The target is a 4Fe-4S ferredoxin-type domain-containing protein.

Target sequence: MHAIRNLKMCEKECLCLYVCPTGATDTETGQIDFTKCIGCGMCVRSCPSKALSLVPDLYPLQQPKAAEICDAVFAQARCRVAAESLCRGAAEAARDPIRKQTAEAMELSFRRQAEDLYREAGYMIPQSPNVRKMLEAMAGSDDPAFPKQAAARLLELLQRQGH

Starting minibinder: GPRYKPKSPQERRSLLDLVRFLKAVANGRYYLPTSPEEKEAAREFLRYLRRKFDDPEADRMIDAALQ

Backbone model:
């Protein structure tokens, strides 16, 4: 496992820089250096904005299934995204520490369920650096046919989601 | 010229992950809302990958995503 920062949620409170045992959280992009990250979760537990989470280093492969089953699984993934949003709102509104922490735990659980269901439906919520690293490596190519503007726009999208 | 055939399970996995990401963006099934410009960027990139990489599973996913 390694940490990942959602740059949209990060308010630059910088507690993650202080607690990280390897310095993986101190990067110019604001993303975690996964070559230094040991998956300990100190930054996740310390972030006041909850902008950090632990993700698998490698997501499982999609299991084969019929197209209509993929569509049904996608509908379930969308339900989990909606539930995640409700839990985030509940956590933000909670005044009781137990209710707040419960909602935060549920928010993370629904996010992870949505990620798994998206993958099983044949899609990807990119919490893995593989997509970003491949786009960046290809952008360094001297192939004159490479779609540089498309790649830049897609890298910008990944940056907004925290990749 | 000949299309590039991924040489390792890791390269193949990275290609398939990229295709799944682009498919989600292009088909309006990404986690966050996407603009028409982002959708077209994803389609353009899928067409590029289709020309440059030789992988039967990637080919099937790209062709389905662009139909």
């Amino acid at each position: 496992m390694h940490a990942i920062r959602n740059l949209k949620m990060c308010e630059k409170e910088c507690l993650c820089l202080y607690v990280c045992p390897t310095g993986a959280t101190d990067t110019e992009t604001g993303q975690i250096d996964f070559t230094k990250c040991i998956g300990c979760g100190m930054c996740v537990r310390s972030c006041p904005s909850k902008a950090l989470s632990l993700v698998p280093d490698l997501y499982p492969l999609q299991q084969p299934k019929a197209a209509e089953i993929c569509d049904a699984v996608f509908a379930q993934a969308r339900c989990r995204v909606a539930a995640e949003s409700l839990c985030r709102g509940a956590a933000e509104a909670a005044r009781d520490p137990i209710r707040k922490q419960t909602a935060e735990a549920m928010e993370l659980s629904f996010r992870r369920q949505a990620e798994d269901l998206y993958r099983e439906a044949g899609y990807m919520i990119p919490q893995s650096p593989n997509v970003r690293k491949m786009l960046e490596a290809m952008a360094g190519s001297d192939d004159p046919a490479f779609p540089k503007q498309a790649a830049a726009r897609l890298l910008e999208l990944l940056q907004r989601q925290g990749h | 010229g000949p299309r590039y055939k991924p040489k390792s399970p890791q390269e193949r996995r990275s290609l398939l992950d990229l295709v799944r990401f682009l498919k989600a963006v292009a088909n309006g099934r990404y986690y966050l809302p996407t603009s028409p410009e982002e959708k077209e960027a994803a389609r353009e990139f899928l067409r590029y990958l289709r020309r440059k990489f030789d992988d039967p599973e990637a080919d099937r996913m790209i062709d389905a995503a662009l139909q």

All structures and binding effects here are computed predictions, as none of these binders was made or tested.

## Variant 1

The binder's Leu18 rests on target Met134 and Leu135, and its Tyr31 on target Ile125. What follows from Leu18→Ile with Tyr31→Leu?

The pair is predicted to be damaging. Ile18 adds target Val131, while Leu31 moves to target Tyr118. Packing lost elsewhere along the binder's first helix may be responsible, but neither mutation can be singled out.

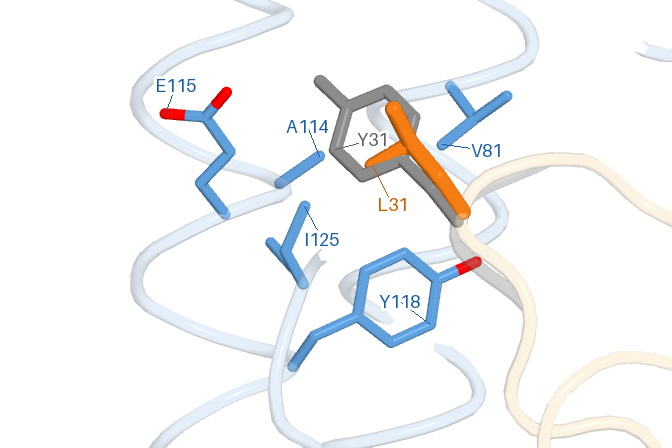
Tyr31→Leu near target Tyr118 and Ile125, with the old side chain gray, the new one orange and target residues blue. Here and below, any dashes link polar atoms that lie close in one sampled model; the text goes by what most predictions agree on, which may be fewer bonds.

## Variant 2

What about Tyr31→Phe alone, in the binder loop beside target Ile125?

This is predicted to be tolerated, and the starting design remains the running best. Phe31 keeps Ile125, adds target Pro126 and Gln161, and forms a backbone hydrogen bond with target Met124. The hydroxyl appears dispensable.

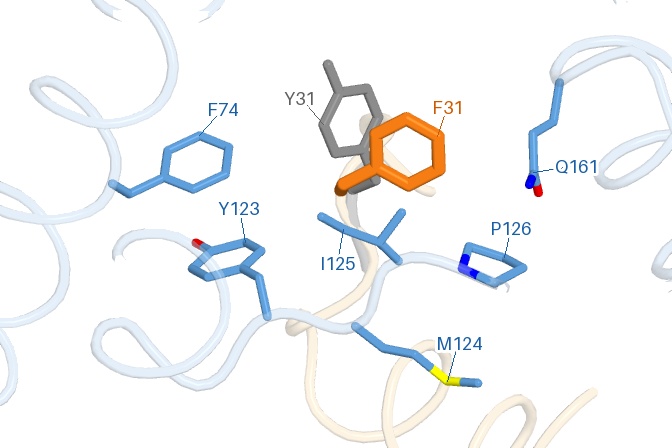
Tyr31→Phe beside target Met124, Ile125, Pro126 and Gln161.

## Variant 3

How does Leu18→Lys fare, where the leucine lies against target Met134 and Leu135?

It is predicted to be severely damaging. No reliable bound arrangement emerges, probably because burying a charge in this hydrophobic patch is costly.

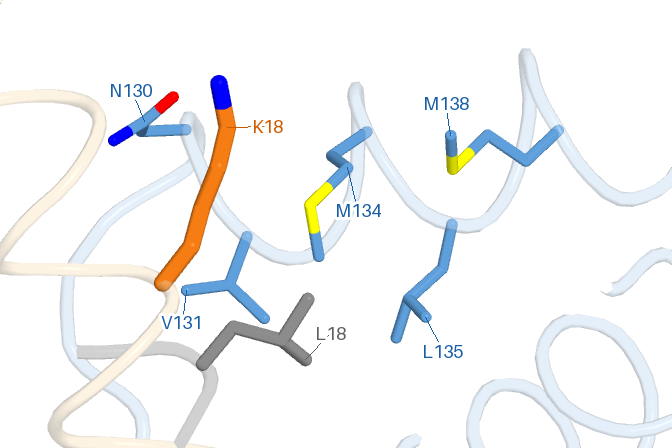
Leu18→Lys with target Val131, Met134 and Leu135.

## Variant 4

Leu15, in the binder's first helix, touches target Met134. What does Leu15→Ile do?

The mutation is predicted to be advantageous and enters the running best. Ile15 still touches Met134, while binder Asp17 gains target Met124 and binder Arg29 gains a backbone hydrogen bond to target Tyr118. The different branching may seat the helix better.

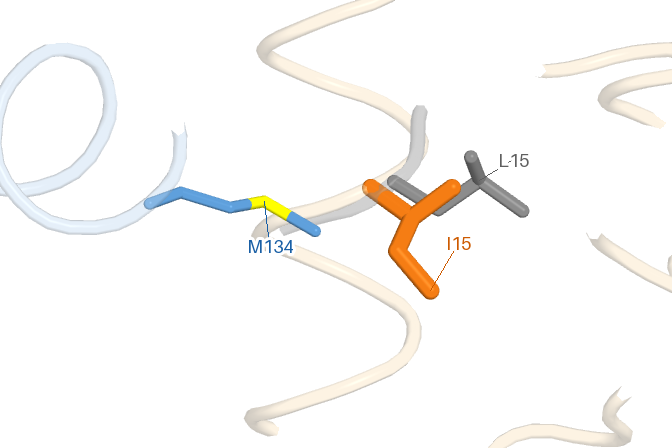
Leu15→Ile against target Met134.

## Variant 5

Binder Ser14 touches target Met134. In the binder's loop, Arg29 forms a salt bridge with target Asp71 and contacts Phe74, Tyr118 and Tyr123. What comes of Ser14→Asn with Arg29→Lys?

Together they are predicted to be neutral, so the running best stands. Asn14 keeps Met134, and Lys29 retains the packing but loses the salt bridge and a hydrogen bond to Tyr123. Both changes may be minor, or they may cancel.

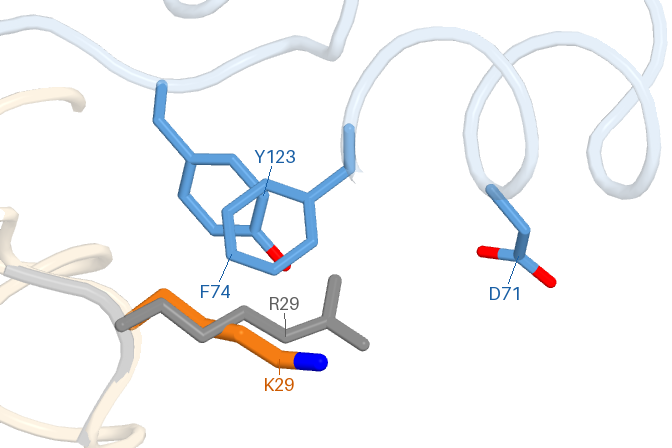
Arg29→Lys near target Asp71, Phe74 and Tyr123.

## Variant 6

Tyr48, in the binder's second helix, hydrogen-bonds to target Asp143 and lies along Ala145, Phe146 and Pro147. Binder Phe53 touches target Met138. How do Tyr48→Arg and Phe53→Met fare?

They are predicted to be strongly damaging. Arg48 bonds to the backbone of target Pro144 but loses Asp143 and Phe146, and Met53 finds no lasting partner. Losing either aromatic ring could account for this.

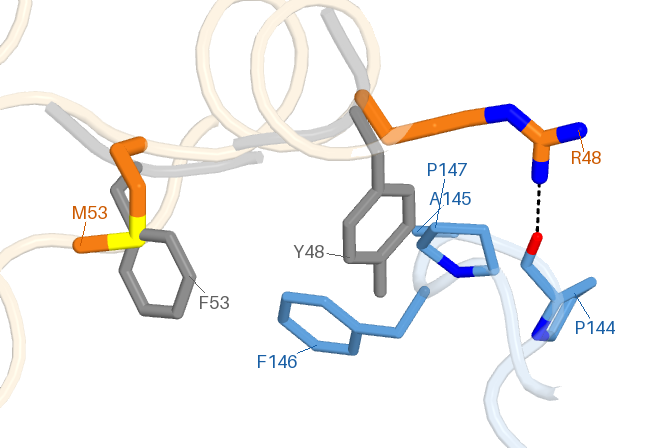
Tyr48→Arg and Phe53→Met with target Pro144, Ala145, Phe146 and Pro147.

## Variant 7

What does Arg29→Lys do alone, at the loop position contacting target Asp71, Phe74, Tyr118 and Tyr123?

It is predicted to be advantageous and is carried forward. Lys29 keeps the aromatic packing and the backbone bond to Tyr118, but gives up the salt bridge and the Tyr123 hydrogen bond, so the contacts do not explain the gain. Ser14→Asn apparently offset it in variant 5.

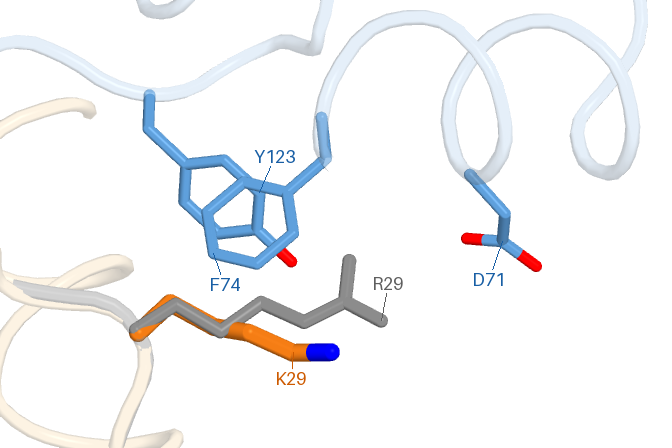
Arg29→Lys beside target Asp71, Phe74 and Tyr123.

## Variant 8

Binder Tyr48 bonds to target Asp143 and covers the adjoining loop. What is the effect of Tyr48→Phe?

Removing the hydroxyl is predicted to be very damaging. Phe48 still covers target Ala145, Phe146 and Pro147 but loses Asp143. Arg48 lost it too, suggesting that this hydrogen bond is an important anchor.

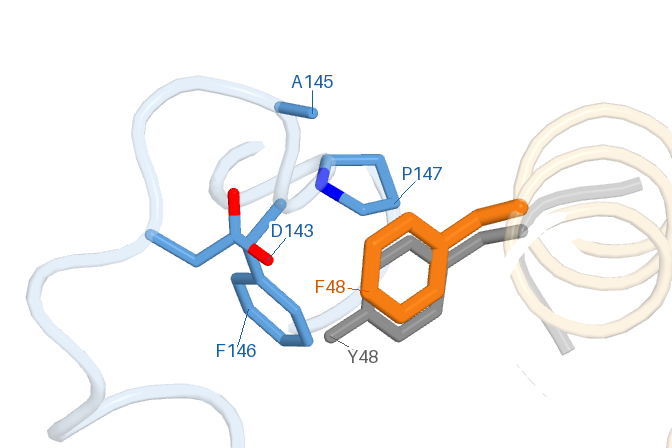
Tyr48→Phe with target Asp143, Ala145, Phe146 and Pro147.

## Variant 9

Ser14, in the binder's first helix, now only grazes target Met134. What happens with Ser14→Met?

The change is predicted to be damaging. Met14 packs against target Asn130 and Met134, but binder Arg13 loses target Tyr59 and Leu61. A larger residue here may displace its neighbors, which would also fit the apparent cost of asparagine.

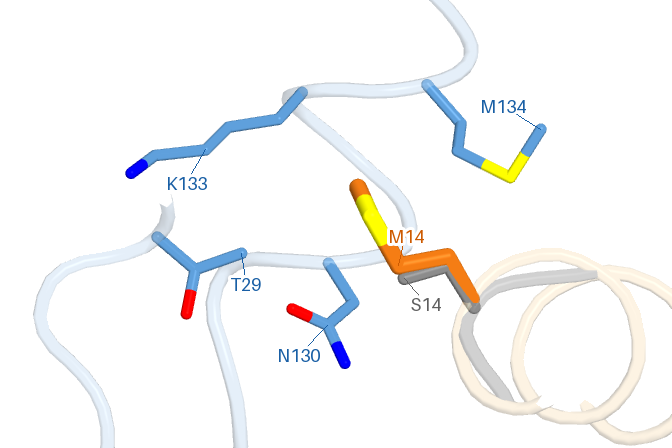
Ser14→Met near target Asn130, Lys133 and Met134.

## Variant 10

From the binder's second helix, Phe45 reaches target Leu135, Met138, Phe146, Pro147, Ala151 and Leu154. How does Phe45→Val compare?

Valine is predicted to be damaging here. It keeps only Leu154, probably leaving this hydrophobic pocket underfilled in the present design.

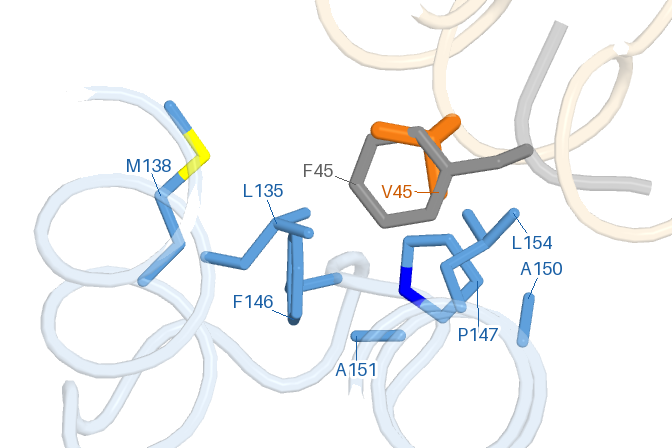
Phe45→Val among target Leu135, Met138, Phe146 and Leu154.

## Variant 11

Binder Tyr31 now contacts target Arg111, Tyr118, Ile125 and Gln161. What if Tyr31→Val accompanies Phe45→Val, the mutation in that hydrophobic pocket?

This combination is also predicted to be damaging. Val31 loses Arg111 and a backbone hydrogen bond to Tyr118, while Val45 merely brushes the pocket walls. Reduced packing is a plausible cause, though Val31's share is unclear.

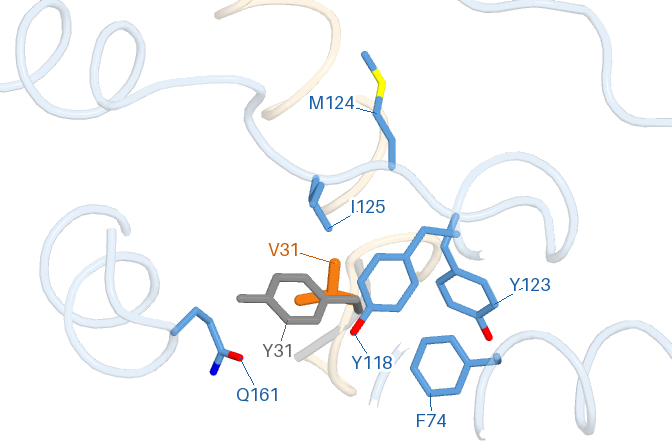
Tyr31→Val beside target Tyr118, Ile125 and Gln161.

## Variant 12

Phe21, in the binder's first helix, touches target Pro126, Val131, Leu157 and Leu158. What results from pairing Phe21→Trp with the same pocket mutation, Phe45→Val?

The pair is predicted to be advantageous, and both join the running best. Trp21 keeps the old contacts and adds target Met124, Leu135 and Leu154, while Val45 touches Leu154. Since valine alone was unfavorable, the gain points to tryptophan, whose larger ring may fill some of the space Phe45 vacates.

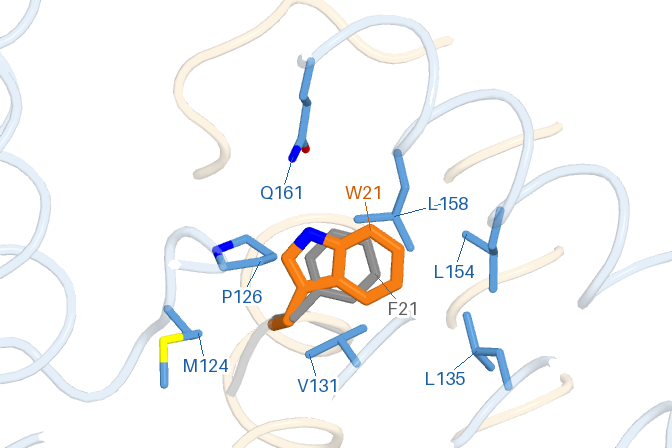
Phe21→Trp among target Met124, Val131, Leu135 and Leu154.

## Variant 13

The binder's loop residue Pro33 skims target Arg160, and its second-helix Ala42 skims target Leu154. What do Pro33→Glu and Ala42→Val bring?

They are predicted to be severely damaging. Glu33 forms a salt bridge with target Arg78 and Val42 presses on Leu154, but the binder shifts and its Ile15 loses target Met134. Either a looser loop or added bulk could cause the shift.

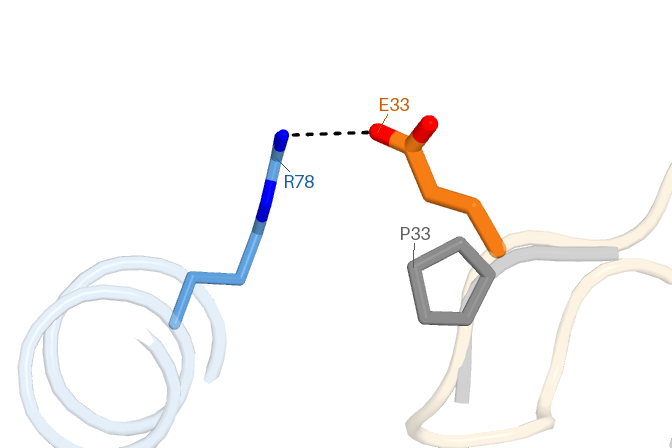
Pro33→Glu with target Arg78.

## Variant 14

Binder Lys7 sits in a loop with no persistent target contact, while Ile15 touches target Met134. How do Lys7→Gln and Ile15→Leu fare?

This variant is predicted to be highly damaging. Gln7 also lacks a partner, and Leu15 scarcely reaches Met134. That fits the preference for isoleucine in variant 4, although Gln7 may contribute.

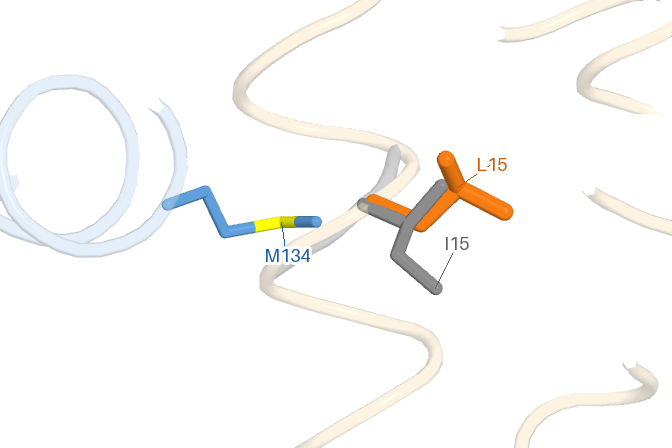
Ile15→Leu beside target Met134.

## Variant 15

Glu38, in the binder's second helix, lies against target Arg153 and forms a salt bridge with Arg160. What does Glu38→Arg do?

Reversing the charge is predicted to be strongly damaging. Arg38 pairs with target Glu156, touches Leu157 and bonds to the Arg153 backbone, but sits close to Arg160. Replacing attraction with repulsion likely outweighs those gains.

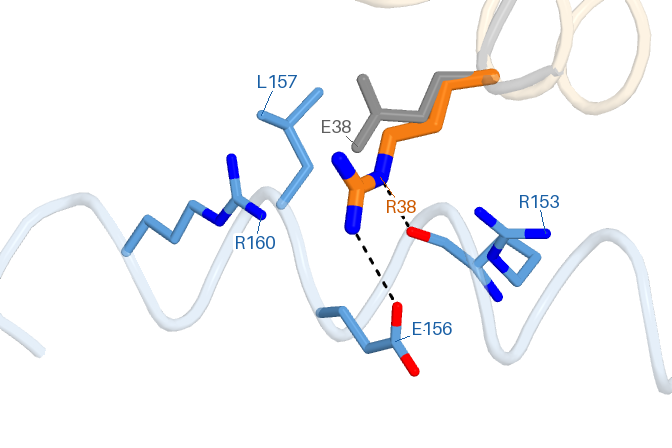
Glu38→Arg among target Arg153, Glu156, Leu157 and Arg160.

## Variant 16

Binder Leu18 still rests on target Met134 and Leu135. What about Leu18→Arg?

Arginine is predicted to be very damaging. The binder shifts, with Arg18 touching target Asn130, Val131 and Met134 but losing Leu135. As with lysine, this hydrophobic site seems to resist a positive charge.

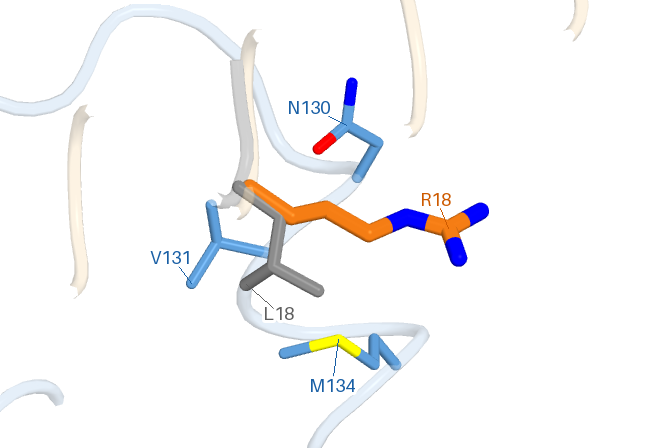
Leu18→Arg near target Asn130, Val131 and Met134.

## Variant 17

Binder Tyr31 contacts target Val81, Arg111, Tyr118, Ile125 and Gln161, and binder Glu38 pairs with target Arg160. What follows from Tyr31→Val with Glu38→Asp?

Together they are predicted to be severely damaging. Val31 keeps only Tyr118 and Ile125, and the shorter Asp38 moves its salt bridge to target Arg153. Lost loop packing, the lost Arg160 pairing or both may be responsible.

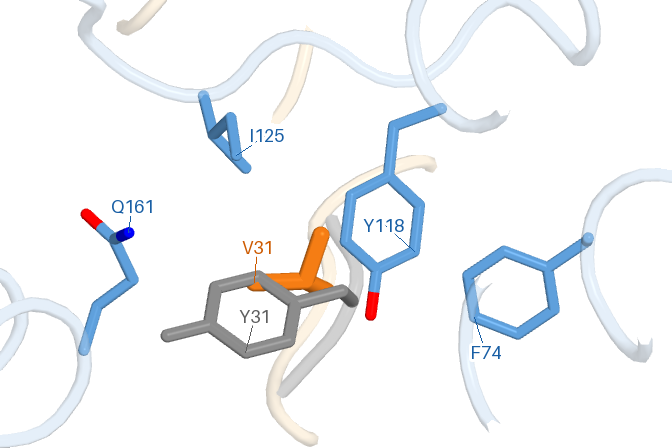
Tyr31→Val with target Phe74, Tyr118, Ile125 and Gln161.

## Variant 18

Binder Trp21 spans the target surface between Met124, Leu135 and Leu158, while Tyr31 retains the contacts just described. How do Trp21→Phe and Tyr31→Pro compare?

The substitutions are predicted to be damaging. Phe21 reaches only target Val131, Leu154 and Leu158, and Pro31 only target Tyr118 and Ile125. Thinner packing at either site could explain it.

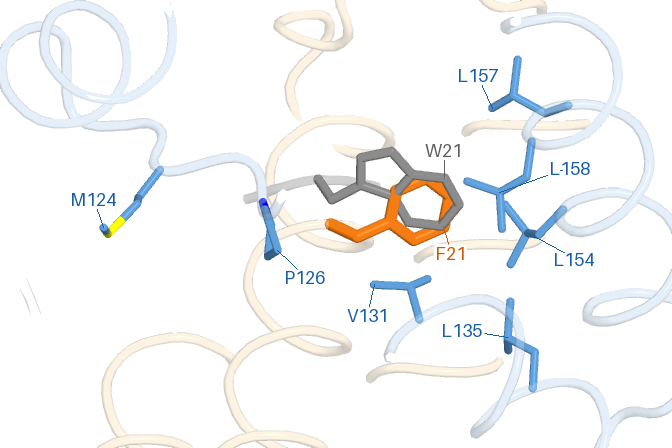
Trp21→Phe among target Met124, Val131, Leu135, Leu154 and Leu158.

## Variant 19

Ala24, in the binder's first helix, touches target Tyr123. Ala41, in its second, meets target Ala150, Arg153 and Leu154. What comes of Ala24→Met with Ala41→Asp?

The pair is predicted to be highly damaging, even though Met24 adds target Met124 and Asp41 forms a salt bridge with Arg153. Crowding at either position, or partial burial of the aspartate, may cost more than these contacts return.

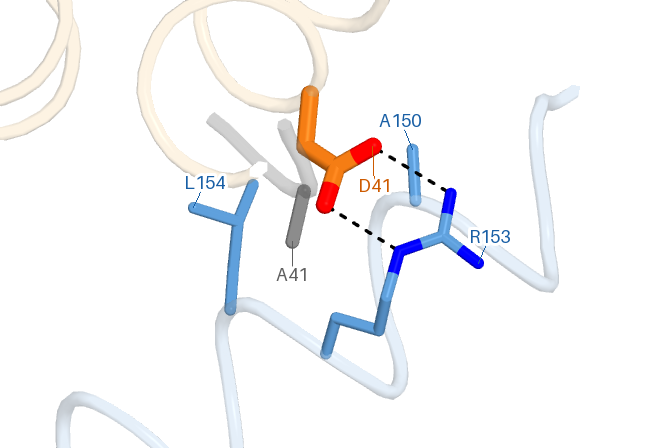
Ala41→Asp against target Ala150, Arg153 and Leu154.

## What the target wants

The overall best is variant 12, carrying Leu15→Ile, Phe21→Trp, Arg29→Lys and Phe45→Val. Together these are predicted to be strongly advantageous over the start.

Final sequence: GPRYKPKSPQERRSILDLVRWLKAVANGKYYLPTSPEEKEAAREVLRYLRRKFDDPEADRMIDAALQ

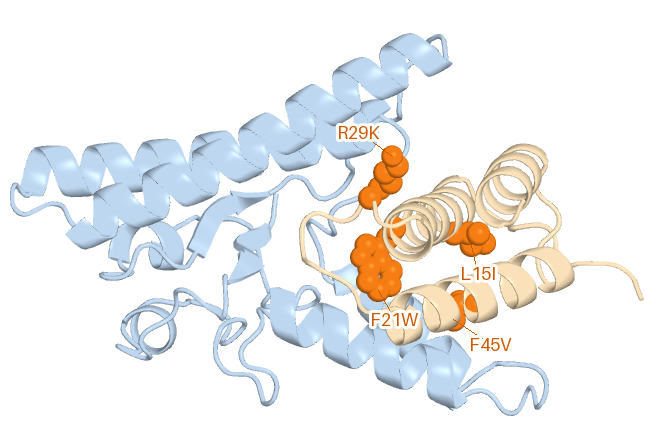
The final complex, with the target pale blue, the binder pale orange and side chains that differ from the start as orange spheres.

The predictions favor a hydrophobic face on the binder's first helix: Ile15 and Leu18 against target Met134, and a large aromatic Trp21 reaching target Leu135, Leu154, Leu157 and Leu158. A small valine at binder position 45 does well only alongside that tryptophan.

On the second helix, they favor Tyr48 with its hydroxyl bonded to target Asp143, and a negative Glu38 paired with target Arg160. In the binder's loop, lysine is preferred to arginine at 29, and an aromatic ring is the safest choice at 31, although nonaromatic replacements appear only in combinations.

The predictions argue against positive charge at binder positions 18 and 38, and against extra bulk at 14. They also disfavor the paired changes at 24 and 41 and at 33 and 42, where even new salt bridges fail to improve the modelled binding.